# A minibinder on the strand surface of a bacterial general stress protein

The binder covers a surface of a bacterial general stress protein where β-strands present a band of aromatic side chains, bordered by polar residues and loops. It is a 72-residue minibinder that lays two helices across this band.

Target sequence: MDSINRNQPEDNRRDLSATDATARIRDMSDDAGSCFFCTTPLPGSDTGGTRPMSIKQADDTGALWFLSAADSHKNAEIEADPNVRLFLQASKHAGFLVLDGHATISRDRDRIEALWSPVMKTWFTEGKDDPRITVIRVQPVAGYYWDNKHGDFVAATKMAIGAAIGKTLDDSIEGTVAP

Starting binder sequence: SEEEKERFKEMAKNMLKNARRMYKKMKEEYDEDDEEVKEALKALKEMYRYIKGYYKRNFGDGEDLEEELDED

Predicted structure:
Amino acid sequence: MDSINRNQPEDNRRDLSATDATARIRDMSDDAGSCFFCTTPLPGSDTGGTRPMSIKQADDTGALWFLSAADSHKNAEIEADPNVRLFLQASKHAGFLVLDGHATISRDRDRIEALWSPVMKTWFTEGKDDPRITVIRVQPVAGYYWDNKHGDFVAATKMAIGAAIGKTLDDSIEGTVAP
Amino acid sequence: SEEEKERFKEMAKNMLKNARRMYKKMKEEYDEDDEEVKEALKALKEMYRYIKGYYKRNFGDGEDLEEELDED
């Protein structure tokens, strides 16, 4: 347990294993429900590349799943550069999670149906069969989380997650950073 | 919708305020010369800048975000 860090600076800086990182990502994502989703903006764009998005699922491989319109700026930006950043705040502890990840876009019908909820009709007026629906999968690569335990002390934990986290996870996170 | 837009505005404001508070606490509680502490502070500061940019682009129609969120 690496989140209990009152007056002990050494305990405040722990690297998580890939399994522990996945569990933390799922816990904080489920608590947050939404994130700021950051892409690299296209030249001349005034979007800034940052917008809020609902996290539809954080799965047991550490991947985060979203629904997005095929013709959105974010989809075009991801197609040009799949490197993304996510920022979440967990409400229970006022903690933050920052993730660097790789995004892929698909139209997998089964995944769309699994992630669909009726409120999405506000954005996809033809319902779950709306031809604009795409699925974005974000595979985390690296990140940090901060925990404001008991309001008195802040703990920061580095997550050195290899490129394979979320798909084919290496057992050694530190081993994936070797060239 | 206007309700959704206002909710995201409040989410951004809350995250910015809490991030600055946490940044200040970390600088008080940790050795700033420690390289891992520097990395963590940098990541938190980058998050702050991205969300601040979002806020200014979408809600900066006359309000100065810096004055509202400046916690000395």
């Amino acid at each position: 347990m690496d989140s209990i860090n009152r007056n002990q600076p050494e305990d405040n800086r722990r690297d998580l294993s890939a399994t522990d990182a996945t569990a933390r990502i799922r816990d904080m994502s489920d608590d947050a429900g939404s994130c700021f989703f950051c892409t690299t903006p296209l030249p001349g764009s005034d979007t800034g590349g940052t917008r809020p998005m609902s996290i539809k699922q954080a799965d047991d491989t550490g991947a985060l799943w979203f629904l997005s319109a095929a013709d959105s700026h974010k989809n075009a930006e991801i197609e040009a550069d799949p490197n993304v950043r996510l920022f979440l705040q967990a409400s229970k502890h006022a903690g933050f999670l920052v993730l660097d990840g790789h995004a892929t876009i698909s139209r997998d019908r089964d995944r769309i149906e699994a992630l669909w909820s009726p409120v999405m009709k506000t954005w996809f007026t033809e319902g779950k069969d709306d031809p604009r629906i795409t699925v974005i999968r974000v595979q985390p690569v690296a990140g940090y989380y901060w925990d404001n335990k008991h309001g008195d002390f802040v703990a920061a934990t580095k997550m050195a997650i290899g490129a394979a986290i979320g798909k084919t996870l290496d057992d050694s996170i530190e081993g994936t950073v070797a060239p | 919708s206007e309700e959704e837009k206002e909710r995201f505005k409040e989410m951004a404001k809350n995250m910015l305020k809490n991030a600055r508070r946490m940044y200040k606490k970390m600088k008080e509680e940790y050795d700033e010369d420690d390289e891992e502490v520097k990395e963590a502070l940098k990541a938190l500061k980058e998050m702050y800048r991205y969300i601040k940019g979002y806020y200014k682009r979408n809600f900066g129609d006359g309000e100065d975000l810096e004055e509202e969120l400046d916690e000395d």

On the binder's first helix, F8, M11, A12, M15, A19 and M22 form a stripe running from target P52 across F36, F87 and F96 to W146. The second helix lies alongside, adding M47, Y50, I51 and Y54, while its E39 and E46 form salt bridges with target K158 and R85, respectively.

All structures and binding effects here are model predictions, and experiments might show something different. Each step makes swaps in the parent, meaning the best binder so far.

## Step 1: A19V, Y30F and Y54W

Together, A19V, Y30F and Y54W are predicted to boost binding. V19 rests on target F96 as alanine does, and W54 takes over tyrosine's place against target F36, T50, R51 and P52. In the loop between the helices, F30 gives up contact with target F153 and a hydrogen bond to the V154 backbone, leaning on V154 instead. Larger nonpolar surfaces at 19 and 54 may fill the interface better, though no swap is tested alone. All three are carried forward.

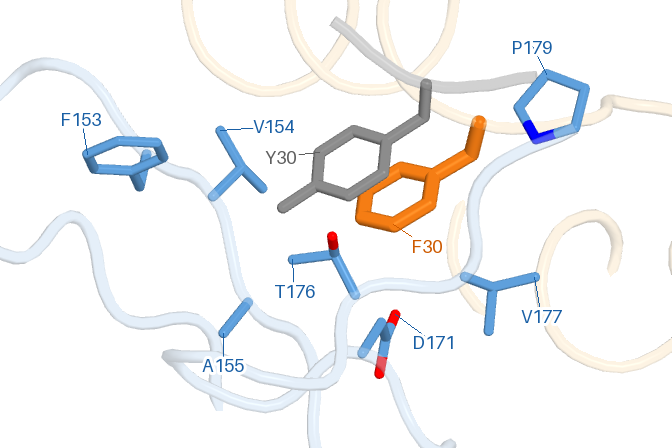
Y30F near target F153, V154 and A155, with the old side chain gray, the new one orange and target residues blue. The close-ups each come from a single predicted structure, whose polar contacts are dashed; the text follows the consensus of the predictions, so the two can differ.

## Step 2: K25R and E36S

K25R with E36S leaves predicted binding about the same. Late in the first helix, R25 keeps lysine's contact with target V154 and adds hydrogen bonds to N148 and the backbone of G151 and D152. Binder S36 only grazes target Y144. The new bonds may do little more than replace bonds to water, and the parent stays.

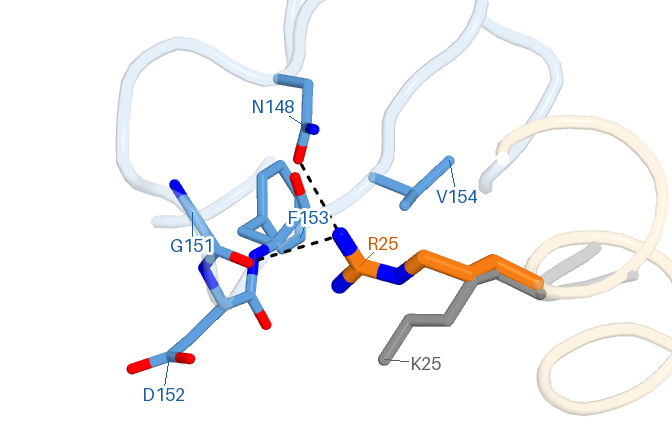
K25R beside target N148, G151, D152 and V154.

## Step 3: D31T, A40E and A43L

The combination of D31T, A40E and A43L is computed to be neutral. On the second helix, E40 trades target Y144 for W146 and A156, hydrogen bonding to the A156 backbone. L43 spans target Y144 and W146, where alanine reaches only W146, and loop position 31 remains off the interface. A charge beside aromatic rings could offset the extra packing. None of these swaps is kept.

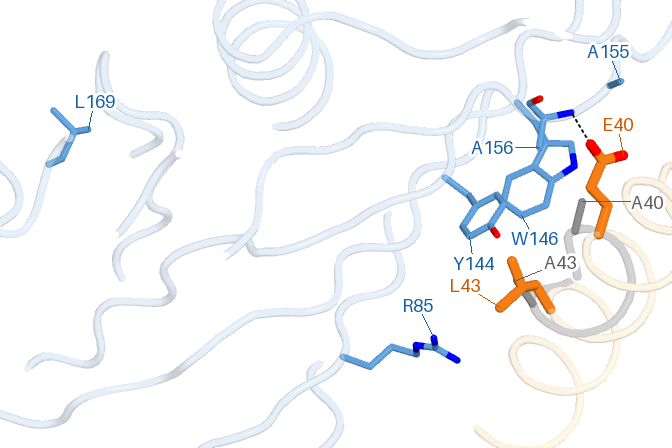
A40E and A43L with target Y144, W146 and A156.

## Step 4: F8V, M11Q and K25Y

With F8V, M11Q and K25Y, predicted binding is weaker. The small V8 hardly reaches target P52, and the polar Q11 loses methionine's hold on target S34 and F36. Position 25 moves from target V154 to F153. The binder also shifts, separating its E4 from target W123 and its A12 from target F36. Lost nonpolar packing early in the first helix is a likely cause, and the parent is retained.

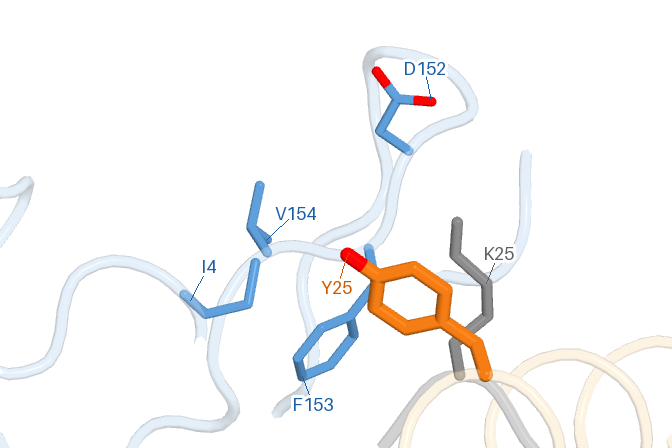
K25Y alongside target D152, F153 and V154.

## Step 5: A43V and E46D

A43V and E46D are predicted to improve binding. Valine extends the second helix's contact at this position from target W146 alone to V98, Y144 and W146. D46 preserves the salt bridge to target R85 with a shorter side chain. A compact branched residue may fit this hydrophobic patch well, and aspartate has less flexibility to lose on pairing, but their contributions cannot be separated. Both enter the parent.

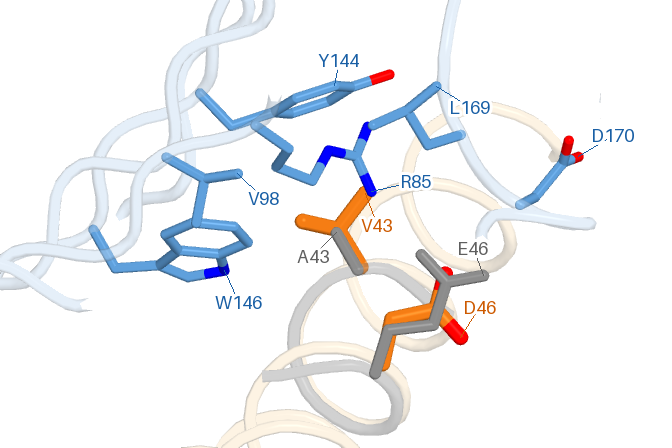
A43V and E46D among target R85, V98, Y144 and W146.

## Step 6: M47R and I51L

M47R with I51L is computed to be strongly unfavorable. In the parent, M47 lies against target F87 and F96, and I51 against target F36, in the middle of the aromatic band. The variant cannot be placed reliably, so its contacts are unknown. Burying arginine's charge is a plausible problem, although leucine's different branching may also matter. The pair is dropped.

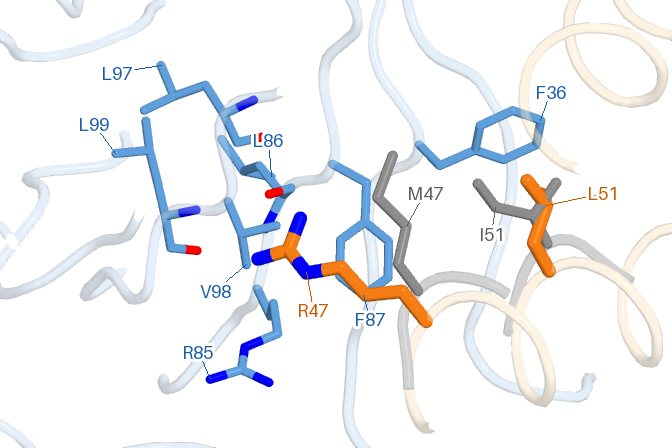
M47R and I51L laid onto the parent's pose, near target F36, R85, F87 and V98.

## Step 7: I51Y and R57N

I51Y and R57N are predicted to diminish binding sharply. They replace the isoleucine against target F36 and the arginine that hydrogen bonds to the backbone of target T47. Again, no dependable binding arrangement emerges. Tyrosine may be too bulky for the space at 51, and asparagine too short to reach the target loop. Neither is kept.

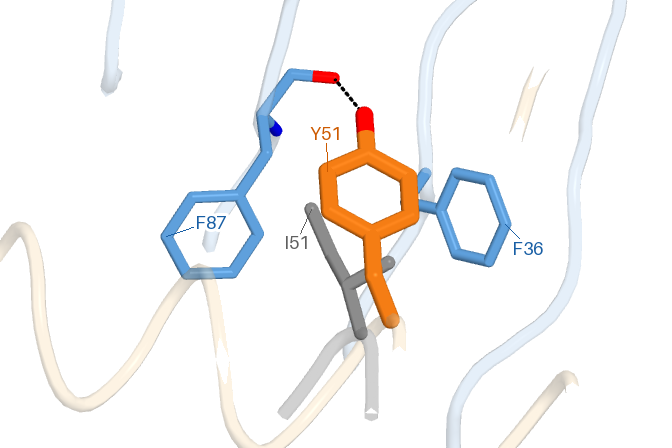
I51Y with target F36 and F87.

## Step 8: N18Y and M47V

After N18Y and M47V, predicted binding is essentially unchanged. Y18 stays on target F96 and exchanges a hydrogen bond to Q89 for one to the W146 backbone, also reaching H93 and N148. V47 still meets target F87 and F96. Nearby, binder M15 replaces M22 against target F96, and binder D46 loses its salt bridge. Gains and losses may cancel, and the parent stands.

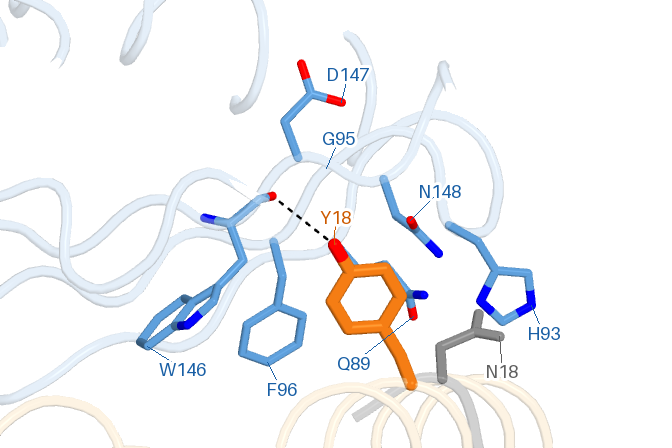
N18Y amid target Q89, H93, F96, W146 and N148.

## Step 9: R7V, F8M and E29Q

R7V, F8M and E29Q have little effect on predicted binding. V7 loses a marginal contact with target S34, while M8 maintains the packing against target P52, suggesting that a long nonpolar chain can stand in for the ring. Q29 hydrogen bonds to the backbone of target D152 and V154, which glutamate only skims. However, binder M11 and M15 lose part of their packing. The swaps are not adopted.

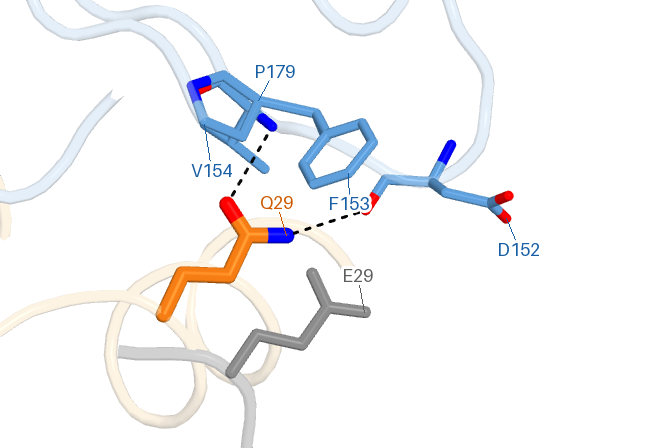
E29Q next to target D152, F153 and V154.

## Step 10: K42R and Y50L

K42R with Y50L is computed to be about as favorable as the parent. Position 42 makes no lasting target contact with either side chain. L50 keeps target C38 and F87 and adds T50, but gives up tyrosine's packing and backbone hydrogen bond with target I173. An aromatic ring therefore seems dispensable here. The parent is unchanged.

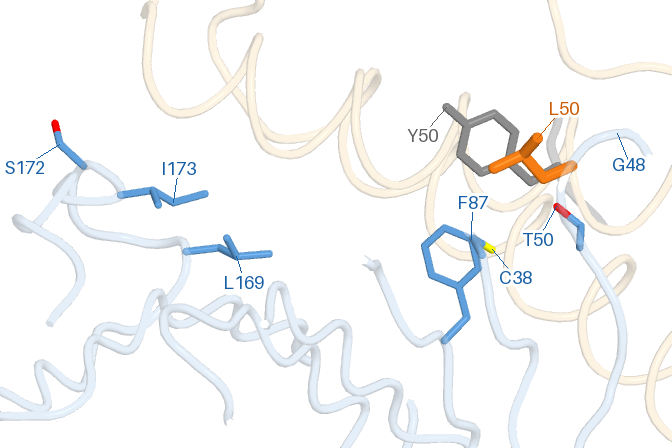
Y50L with target C38, T50, F87 and I173.

## Step 11: E4D, M15R and K25R

E4D, M15R and K25R are predicted to impair binding. D4 still touches target W123, and R25 hydrogen bonds to the target D152 backbone. R15 retains target F87 and Q89 but loses methionine's contacts with F36 and L88, while its binder neighbors M11, A12 and N18 also lose interactions. Since K25R appears tolerated in step 2, the charge at the hydrophobic position 15 is the leading suspect. The set is discarded.

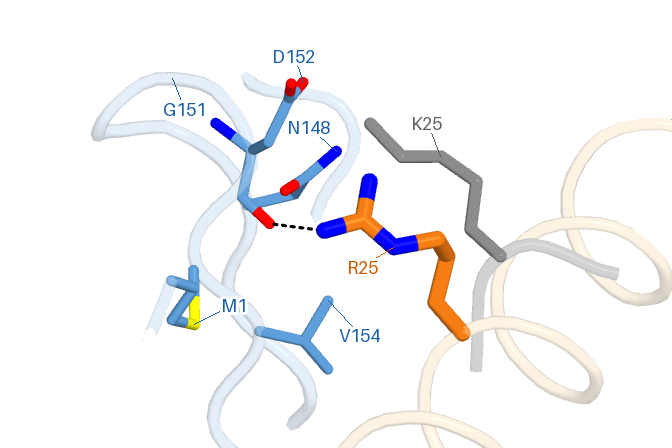
K25R near target N148, D152 and V154.

## Step 12: L44I, Y50W and R57L

Predicted binding is weaker with L44I, Y50W and R57L. I44 lies on target W146 just as leucine does. W50 holds target C38 and F87 but loses I173. L57, whose side chain cannot hydrogen bond, forfeits the bond to the target T47 backbone and only brushes that loop. Either loss along the second helix could account for the result, and the parent remains.

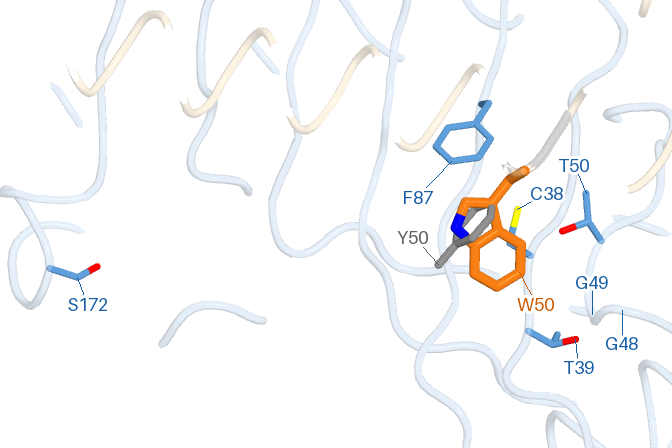
Y50W beside target C38, T50 and F87.

## Step 13: M15K and N18A

M15K and N18A are computed to be highly unfavorable. K15 still lies against target F36 and F87 and hydrogen bonds to Q89, while A18 keeps target F96 but loses asparagine's bond to Q89. Binder M11 and A12 lose contacts, and binder D46 loses its salt bridge. As with arginine, a positive charge at 15 appears to unsettle the aromatic center, though trimming N18 may add to the damage. Both swaps are set aside.

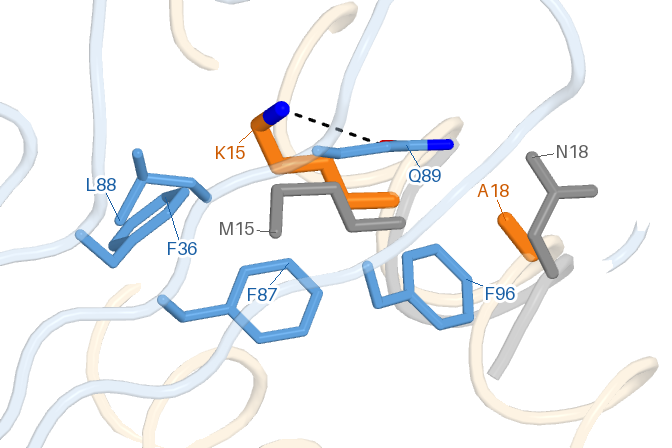
M15K and N18A with target F36, F87, Q89 and F96.

## Step 14: N18Y, R49T and Y50W

N18Y, R49T and Y50W are predicted to diminish binding. Y18 touches target F96 without the parent's hydrogen bond to Q89, and position 49 stays clear of the target. W50 spreads over target C38, G49, T50 and F87 but again loses I173. Both variants with tryptophan here fall behind, which suggests a poor fit for the large ring, although neither isolates it. The parent is kept.

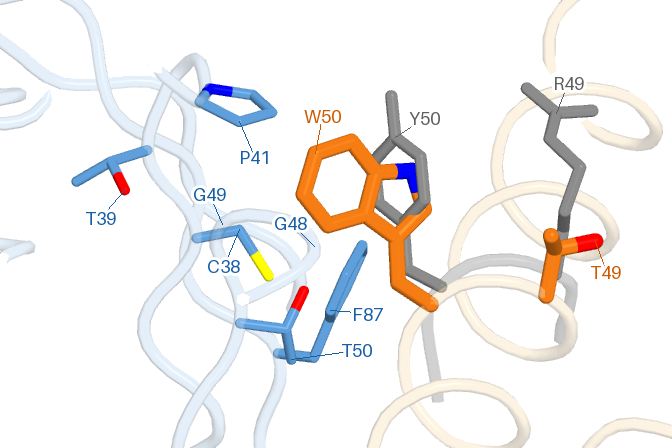
Y50W and R49T near target C38, G49, T50 and F87.

## Step 15: N14S, K25R and Y50H

With N14S, K25R and Y50H, predicted binding is stronger. S14 hydrogen bonds to target Q89, which asparagine scarcely touches, and R25 exchanges packing on target V154 for a hydrogen bond to N148. H50 stays against target C38 and F87 and bonds to T50 in place of I173. Small polar side chains may suit these borders of the aromatic band. The neutral result with K25R in step 2 points toward positions 14 and 50, without settling the credit. All three are carried forward.

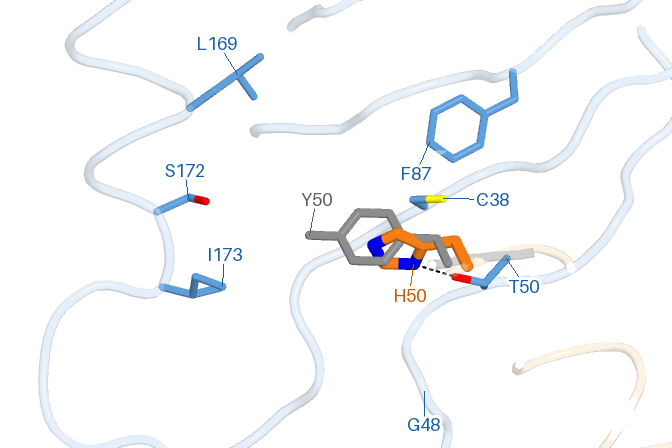
Y50H among target C38, T50, F87 and I173.

## Step 16: E36D, M47I and E67R

The swaps E36D, M47I and E67R are computed to be unfavorable. D36 loses a faint contact with target I4, and position 67 in the binder's tail stays off the interface. I47 keeps target F87 and F96 and adds V98, while binder M15 and I51 also gain packing. The contacts do not explain this outcome. The parent is retained.

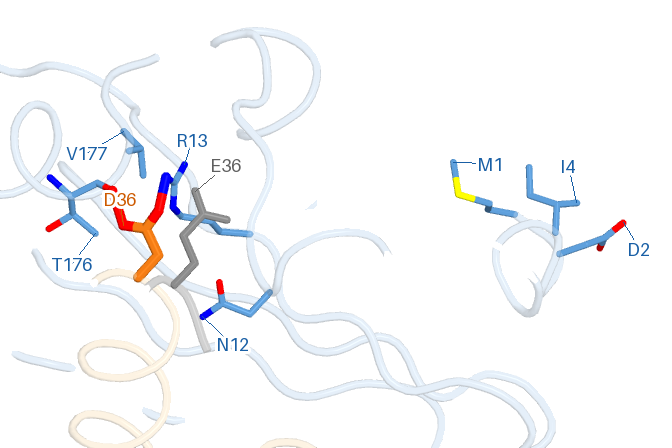
E36D near target M1, D2 and I4.

## Step 17: E36S and K56L

E36S and K56L leave predicted binding much as it is. S36 no longer grazes target I4, and neither lysine nor leucine at 56 engages the target steadily. Both second-helix positions seem peripheral, and the swaps are not kept.

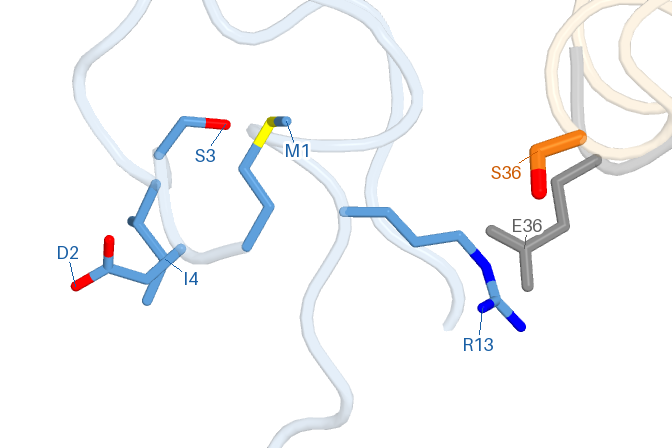
E36S with target D2, S3 and I4.

## The best design

The design from step 15 is the best overall, with far stronger predicted binding than the start and a confidently modelled interface. It carries N14S, A19V, K25R, Y30F, A43V, E46D, Y50H and Y54W.

Final binder sequence: SEEEKERFKEMAKSMLKNVRRMYKRMKEEFDEDDEEVKEALKVLKDMYRHIKGWYKRNFGDGEDLEEELDED

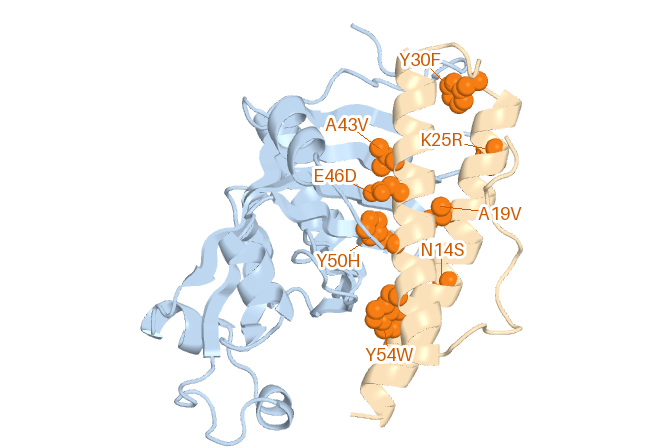
The whole final complex, with the target pale blue, the binder pale orange and side chains that differ from the start as orange spheres.

## What this target wants from a binder

The predictions favor continuous nonpolar cover over target F36, F87, F96 and W146. Binder M15, M47 and I51 form the center, supported by V19, M22 and L44. A compact V43 fits among target V98, Y144 and W146, while sizable hydrophobic residues at binder positions 8, 11 and 54 cover the end around target F36 and P52.

Around the rim, the favored design uses polar side chains: acids at 39 and 46 for target K158 and R85, S14 and N18 for target Q89, H50 for target T50, and R57 for the target T47 backbone. Extra hydrogen bonds from binder positions 25 and 29 do not reliably improve predicted binding.

The predictions argue against positive charge at binder positions 15 and 47, tryptophan at 50, tyrosine at 51, removing R57, and thinning the nonpolar stripe at 8 and 11. Even conservative swaps at 47 and 51 deserve caution. Because every step combines swaps, these preferences for individual positions remain inferences.